# Reading a nanobody interface on a peptidase C39-like protein

A methionine on a helix of the target, a peptidase C39-like domain-containing protein, lies at the centre of this site. Around it are an acidic loop, an N-terminal strand and a loop bearing histidines. The binder is a 119-residue nanobody, numbered sequentially along its chain rather than by an antibody scheme. All structures and binding changes described here are computed, and none is measured.

Target sequence: MTTESNMFEFYNPNPYEKNVGDCTVRAISKALEQDWYRTYLGLCIEGAVRGDMPSANATWGAYLRRHGFRRDMAPEDMTVAEFAMGHPNGTYILALSGHVVCLQDGVIYDTWHSEHETVLYYWQKG

Starting nanobody: QVQLVESGGGLVQAGGSLRLSCTASGRTSGIYFMAWFRQAPGKEREFLATVRWSTGKAYYMDSVKGRFTISRDKGKNTVYLQMDSLKPEDTAVYYCTALDSGYNWRPYWGQGTQVTVSS

Folding the sequences together gives this model.
Amino acid sequence: MTTESNMFEFYNPNPYEKNVGDCTVRAISKALEQDWYRTYLGLCIEGAVRGDMPSANATWGAYLRRHGFRRDMAPEDMTVAEFAMGHPNGTYILALSGHVVCLQDGVIYDTWHSEHETVLYYWQKG
Amino acid sequence: QVQLVESGGGLVQAGGSLRLSCTASGRTSGIYFMAWFRQAPGKEREFLATVRWSTGKAYYMDSVKGRFTISRDKGKNTVYLQMDSLKPEDTAVYYCTALDSGYNWRPYWGQGTQVTVSS
């Protein structure tokens, strides 16, 4: 029970410390506890096999499915903050409009705050 | 910086009702939502419901949907939990929490109020 912990933790696994369009690599790196390069190359291979961009929803979704995640719909209009409060244990990848974040044990790991944004759907480690 | 005080707990027979209240004081301008949790002896703390402070939009866990209603009164800085059709399984310490967006999304917790449902 984490009564004094913040819901957000800054996390940027990019080895160049850049803040670029790598939110899927960032979130999946945290979710799988693997380095940024391994996630980047894994998504590239997945995309090449599928004939699609590494960042395409179908591509990073297939990568997650291969790693034991399952997809589900979030309640309508539920924000990241509301989702996090109700999911204090486990590892999730939350899909937002134009963004992806990792929620692990009730904490959002990202480079900026998205707690007010709507969760469209999510992946849960099964 | 936010203090939460729960009230309204007590002993009630199965099938009965209780209304819990939780009043926030201090720096309340950053409250994003308030929520209710409960913890029965020997169990982990369980989320029950949230109410978004600005809109009153509520979300419920399936286990209490239809029996519990969360609501808020912004003027009184108070969140309520109306608990109907109570069961012995609802016996627990009920906690109020507030999530503060203006202070880095920090959750604040009350001290809890005991609810005991006799069979």

Initially, the binder's F33, F37 and F47 surround that methionine, target M85. Binder R52 and Y59 face target E82 and the loop from P75 to M78, while CDR3 lies along the target's N-terminal segment. Every change is made in the nanobody, and each candidate is compared with the parent, the best design at that point.

## The helix face and the acidic loop

Following L99F in CDR3, the modelled complex is much less stable. Leucine touches target M7, and phenylalanine also reaches M1 and M85. Elsewhere, however, binder Y32 loses target T79 and A81, and binder W105 loses its hydrogen bond to E115. The larger ring may gain its contacts by displacing its neighbours.

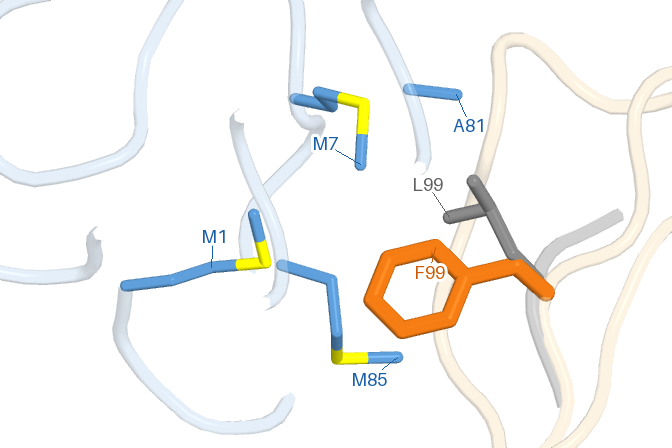
L99F beside target M1, M7, A81 and M85, with the old side chain gray, the new one orange and target residues blue. The close-ups each come from a single predicted structure, whose polar contacts are dashed; the text counts only contacts that most of the models share.

Under the R52K, K57H and N104Q variant, interaction is predicted to be strongly disfavoured. In the parent, R52 forms a salt bridge with target E82 and a hydrogen bond to the D77 backbone, K57 grazes E76, and N104 meets N6 and H113. The candidate has no reliable placement on the target, and the blame cannot be divided among its changes.

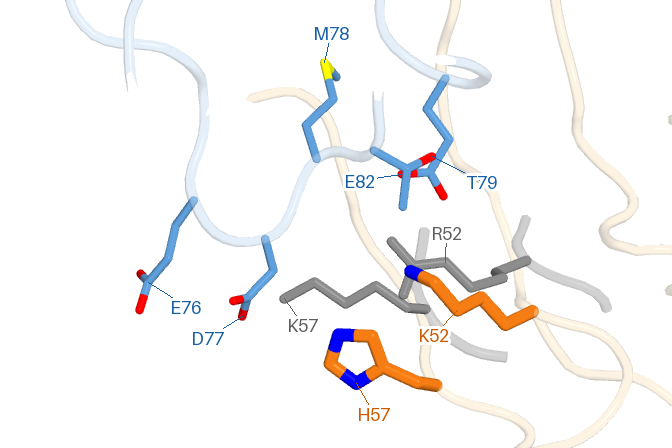
R52K and K57H near target E76, D77 and E82.

The F33R, Y59I and L99W substitutions sharply reduce predicted affinity, again leaving the binding geometry uncertain. Together they put a charge against the helix at target A81, E82 and M85, remove the tyrosine that hydrogen-bonds to the loop backbone, and add bulk beside M7. Any of these could contribute.

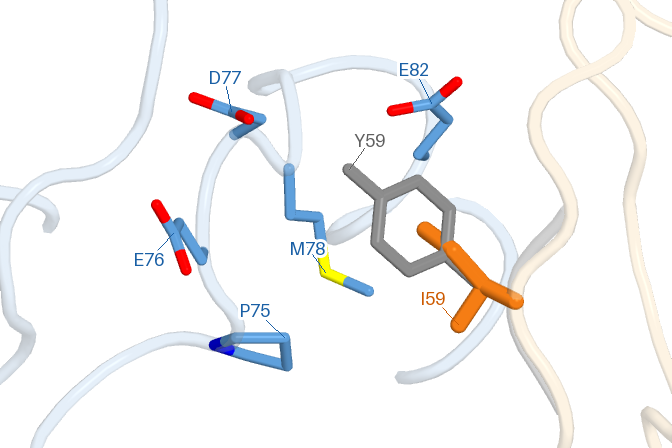
Y59I laid onto the parent's pose, beside target P75 to M78 and E82.

A58T, in CDR2, seems not to matter for predicted binding. Neither alanine nor threonine makes a persistent contact with the target, and the parent is retained.

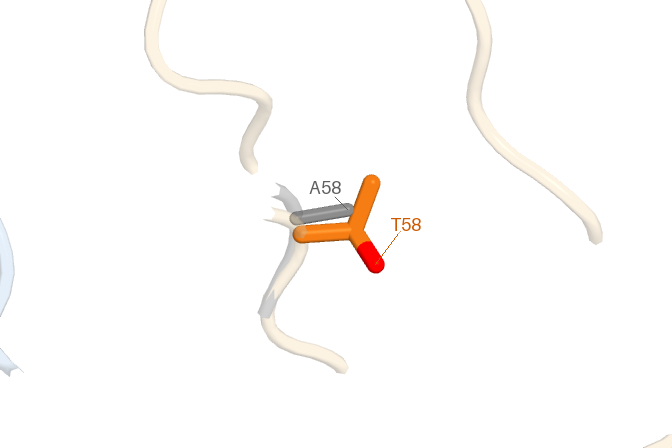
A58T, with no target residue close enough to be drawn.

Following Y59R, the computed complex is far less stable. Tyrosine rests against target P75, M78 and E82 and hydrogen-bonds to the backbone from E76 to M78. Arginine gains a salt bridge with E82 but gives up P75 and the bond to M78. Although the surface is acidic, a broad ring appears to suit it better than a flexible cation.

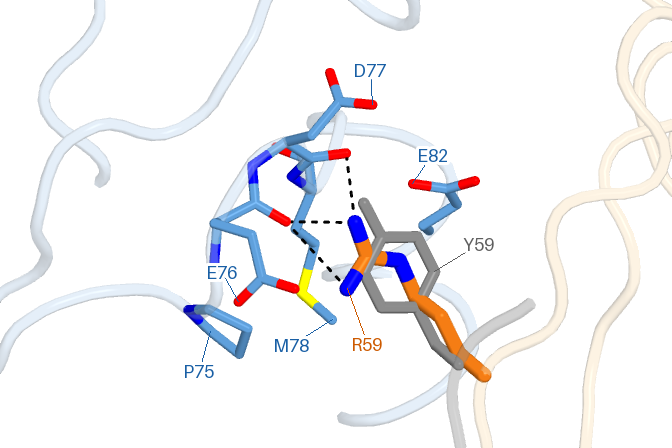
Y59R beside target P75 to M78 and E82.

## The histidine loop and the flanks of the helix

Under the F33E, R52G and W105L variant, modelled interaction is heavily disfavoured, and no dependable pose emerges. The candidate brings an acid towards target E82 while removing that residue's salt-bridge partner. It also removes the indole that lies against A81, H113, E115 and H116. These effects cannot be separated.

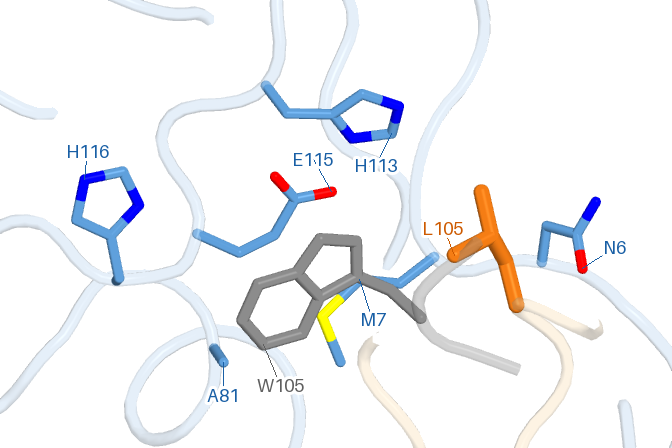
W105L laid onto the parent's pose, near target M7, A81, H113, E115 and H116.

The W105G substitution alone greatly reduces predicted affinity. Besides its ring contacts, W105 hydrogen-bonds to target E115 and pairs its backbone with that of M7. The glycine variant cannot be placed with confidence, perhaps because losing the whole side chain both empties this space and loosens CDR3.

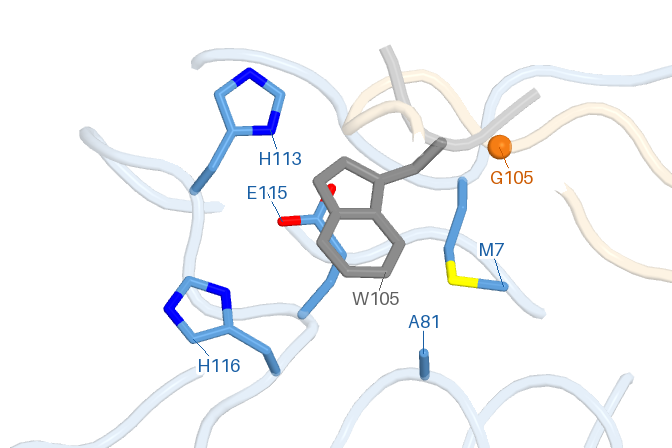
W105G near target M7, A81, H113, E115 and H116.

R52I seems to hurt predicted binding severely, and it too leaves the pose unresolved. Isoleucine can supply neither the salt bridge to target E82 nor the hydrogen bond to the D77 backbone. This single change suggests that the acidic edge needs arginine's long, polar reach.

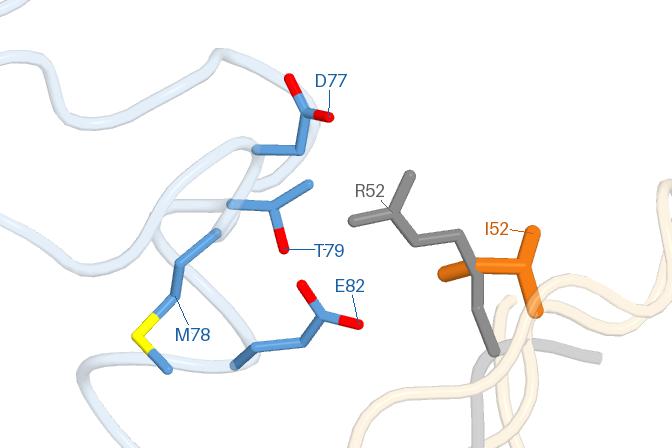
R52I beside target D77, M78, T79 and E82.

Following Y32F in CDR1, the modelled complex is about equally stable. The hydrogen bond to target T79 disappears, but the ring lies against T79, A81 and H116. The hydroxyl therefore seems dispensable, though the parent keeps its tyrosine.

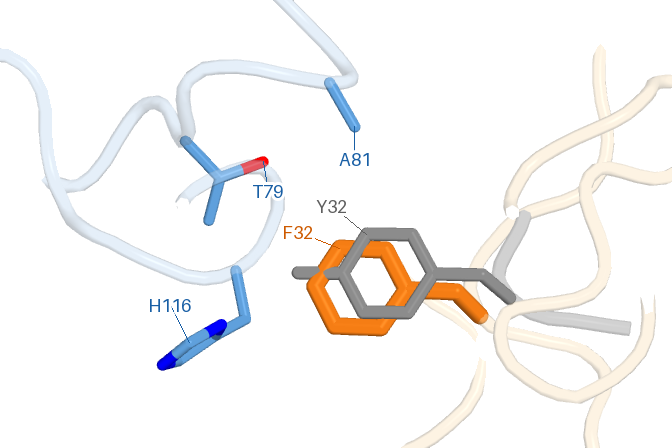
Y32F beside target T79, A81 and H116.

Under the F33S, Y59L and P107N variant, interaction is expected to be much weaker. Serine only brushes target E82 and M85, and leucine touches D77 and M78 without tyrosine's hydrogen bonds. Asparagine reaches M85, which proline merely grazes, but this apparently cannot offset the thinner contact elsewhere.

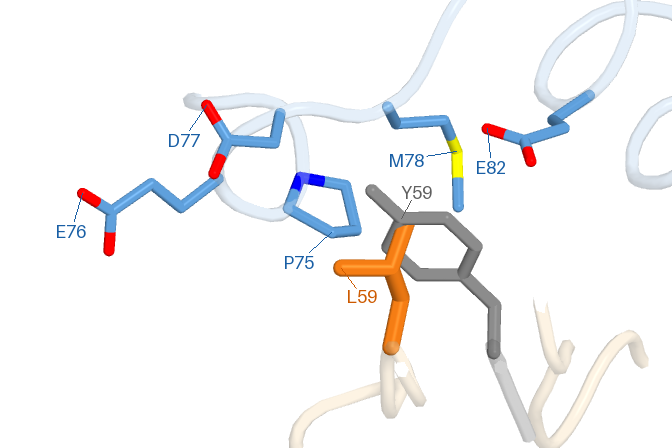
Y59L beside target P75 to M78 and E82.

## CDR3 and the N-terminal strand

The P107I substitution enhances predicted affinity for the target. Proline is only at the margin of target T3, S5 and M85, and it has no backbone NH to donate. Isoleucine forms a backbone hydrogen bond with S5 and settles against M7 and M85, while binder W109 gains a backbone bond with T3. Strand-like pairing and nonpolar burial plausibly outweigh the hydrogen bonds lost at T79 and E115. This candidate becomes the parent.

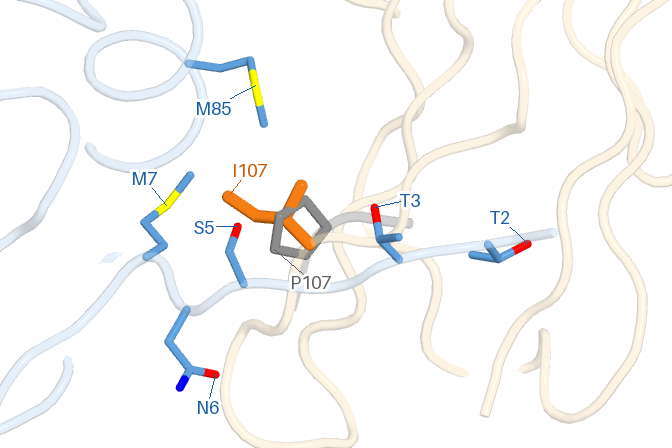
P107I beside target T3, S5, M7 and M85.

F33L, S101P and R106K together seem to help predicted binding. Leucine releases target A81 but keeps E82 and M85, and binder A35 and L99 now reach M85 as well. Lysine preserves the salt bridge with E4 while losing a hydrogen bond to N6, and position 101 makes no lasting contact in either form. This comparison cannot credit any one change, and all three pass into the new parent.

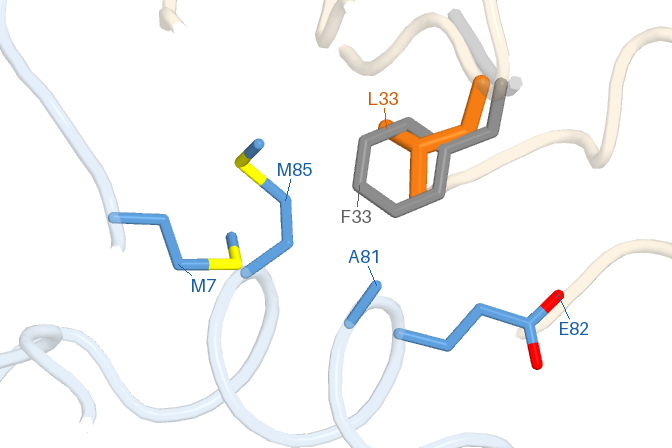
F33L beside target M7, A81, E82 and M85.

Following T97Y, N104Q and W105M, the computed complex is much less stable and its arrangement is uncertain. The candidate enlarges a residue at the fringe of target M85, lengthens the amide touching F8, and replaces the indole by the histidines with a flexible chain. Which change matters most is unknown.

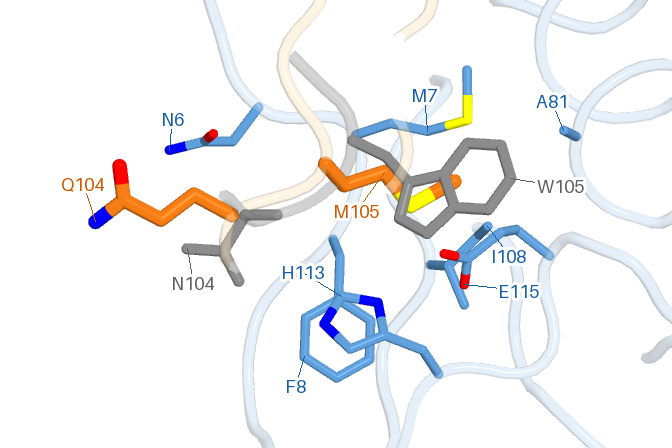
W105M and N104Q near target M7, F8, H113 and E115.

Under the L33T, N104F and K106E variant, predicted interaction is essentially unaffected. Threonine makes only faint contact with the helix, and glutamate replaces the salt bridge to target E4 with a nearby like charge. Meanwhile, F104 touches N6 and forms backbone hydrogen bonds with M7 and F8. Gains along the strand may balance the losses, and the parent stands.

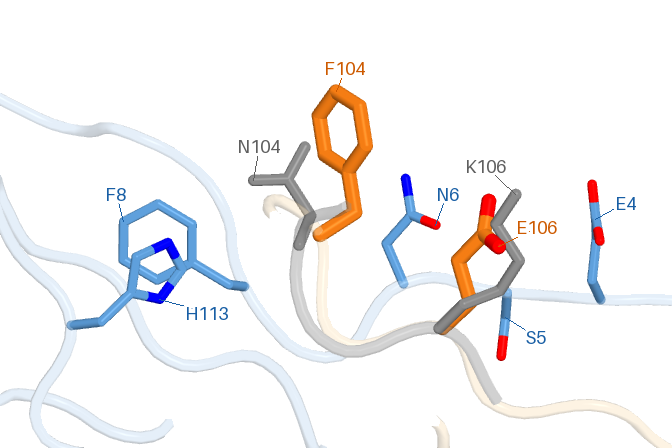
N104F and K106E beside target E4, N6, F8 and H113.

## The central methionine and the rim

The L33F substitution, which restores the starting residue, greatly reduces predicted affinity. Phenylalanine regains target A81, but binder A35 and L99 lose M85. This isolates position 33 and suggests that, in this background, the smaller leucine lets its neighbours close around the methionine.

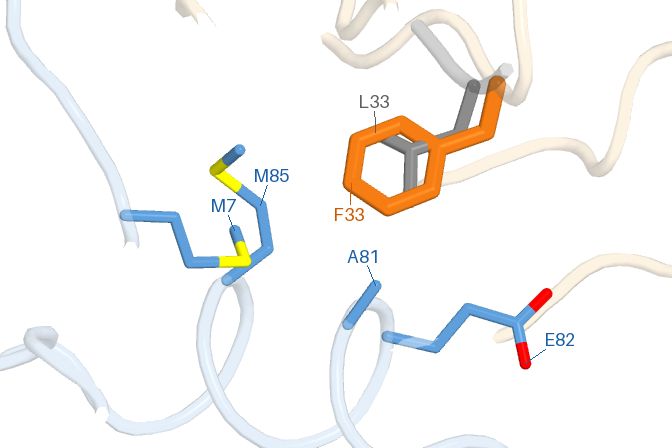
L33F beside target M7, A81, E82 and M85.

T50D, in CDR2, seems to hurt modelled binding badly. Threonine lies at the edge of target M85, whereas aspartate presses against E82, and binder Y59 loses its bond to the M78 backbone. Repulsion between the carboxylates is the likely cause.

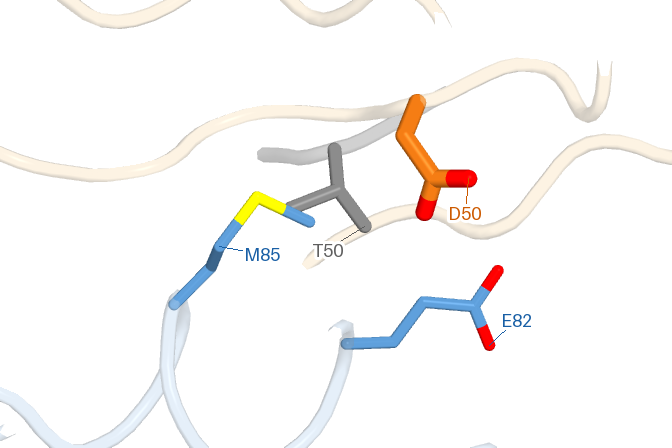
T50D beside target E82 and M85.

Following Y32W, Y59W and W105T, the predicted complex is about as stable as the parent's. W59 keeps target M78 and E82 without the loop hydrogen bonds, while binder R52 and K57 gain salt bridges to D77. T105 retains the bonds to the M7 backbone and E115. W32 loses the bond to T79 but covers A81, E115 and H116, possibly standing in for the indole removed from 105. Tryptophan at 105 is thus replaceable in this combination, though the candidate is not carried forward.

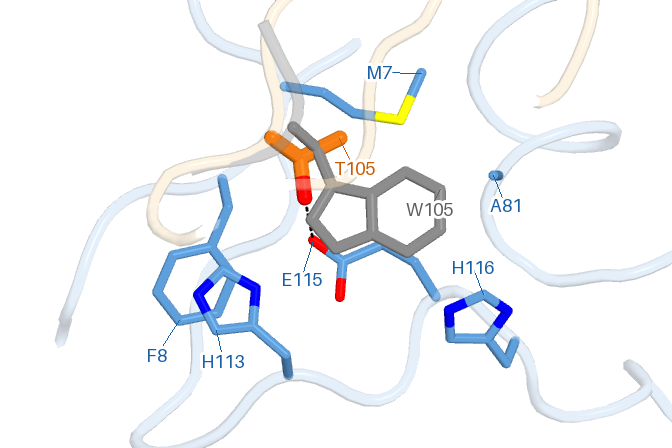
W105T near target M7, A81, H113, E115 and H116.

Under the N104D variant, computed interaction is little changed. The residue trades its contact with target F8 for a hydrogen bond to H113. Elsewhere, binder W109 gains a bond to S5 and R52 loses its bond to D77. The parent is kept.

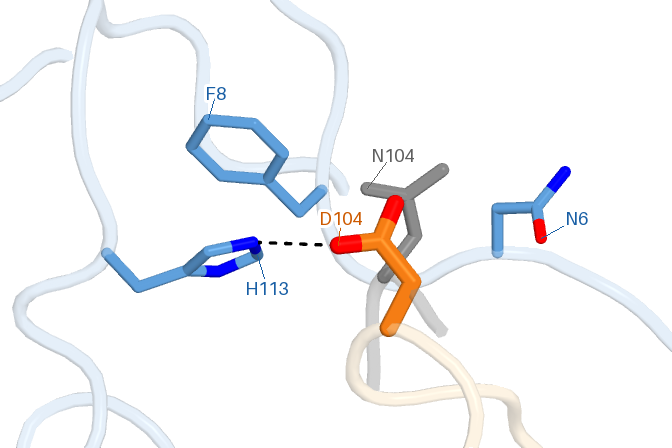
N104D beside target N6, F8 and H113.

## The complete interface

The best design overall carries F33L, S101P, R106K and P107I. Its interface is modelled with confidence, and it is predicted to bind far better than the starting nanobody.

Final nanobody: QVQLVESGGGLVQAGGSLRLSCTASGRTSGIYLMAWFRQAPGKEREFLATVRWSTGKAYYMDSVKGRFTISRDKGKNTVYLQMDSLKPEDTAVYYCTALDPGYNWKIYWGQGTQVTVSS

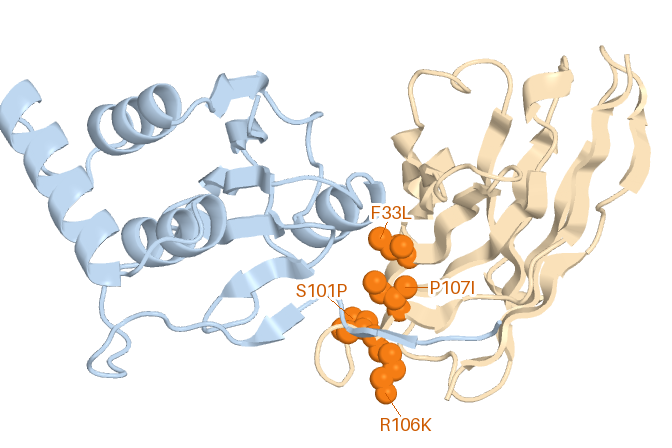
The final complex, with the target pale blue, the binder pale orange and side chains that differ from the start as orange spheres.

## What this target wants from a binder

The predictions favour a close nonpolar enclosure of target M85, built from binder L33, A35, F37, F47, L99 and I107. Fit appears to count for more than size, since phenylalanine is disfavoured at 99 and, in the final background, at 33.

At target E82 and the acidic loop, they favour arginine at binder position 52 and an aromatic ring at 59, where tyrosine also bonds to the loop backbone. Isoleucine at 52, arginine at 59 and aspartate at 50 are best avoided.

Along the N-terminal segment, they favour backbone pairing from binder positions 105, 107 and 109 to target M7, S5 and T3, with isoleucine rather than proline at 107. Near the histidines, they favour aromatic cover and a hydrogen bond to E115. Tryptophan at 105 provides both, threonine is tolerated in a combination that includes tryptophan at 32, and glycine is strongly disfavoured. Positions 58 and 104 and the hydroxyl of Y32 appear to leave the most room for variation.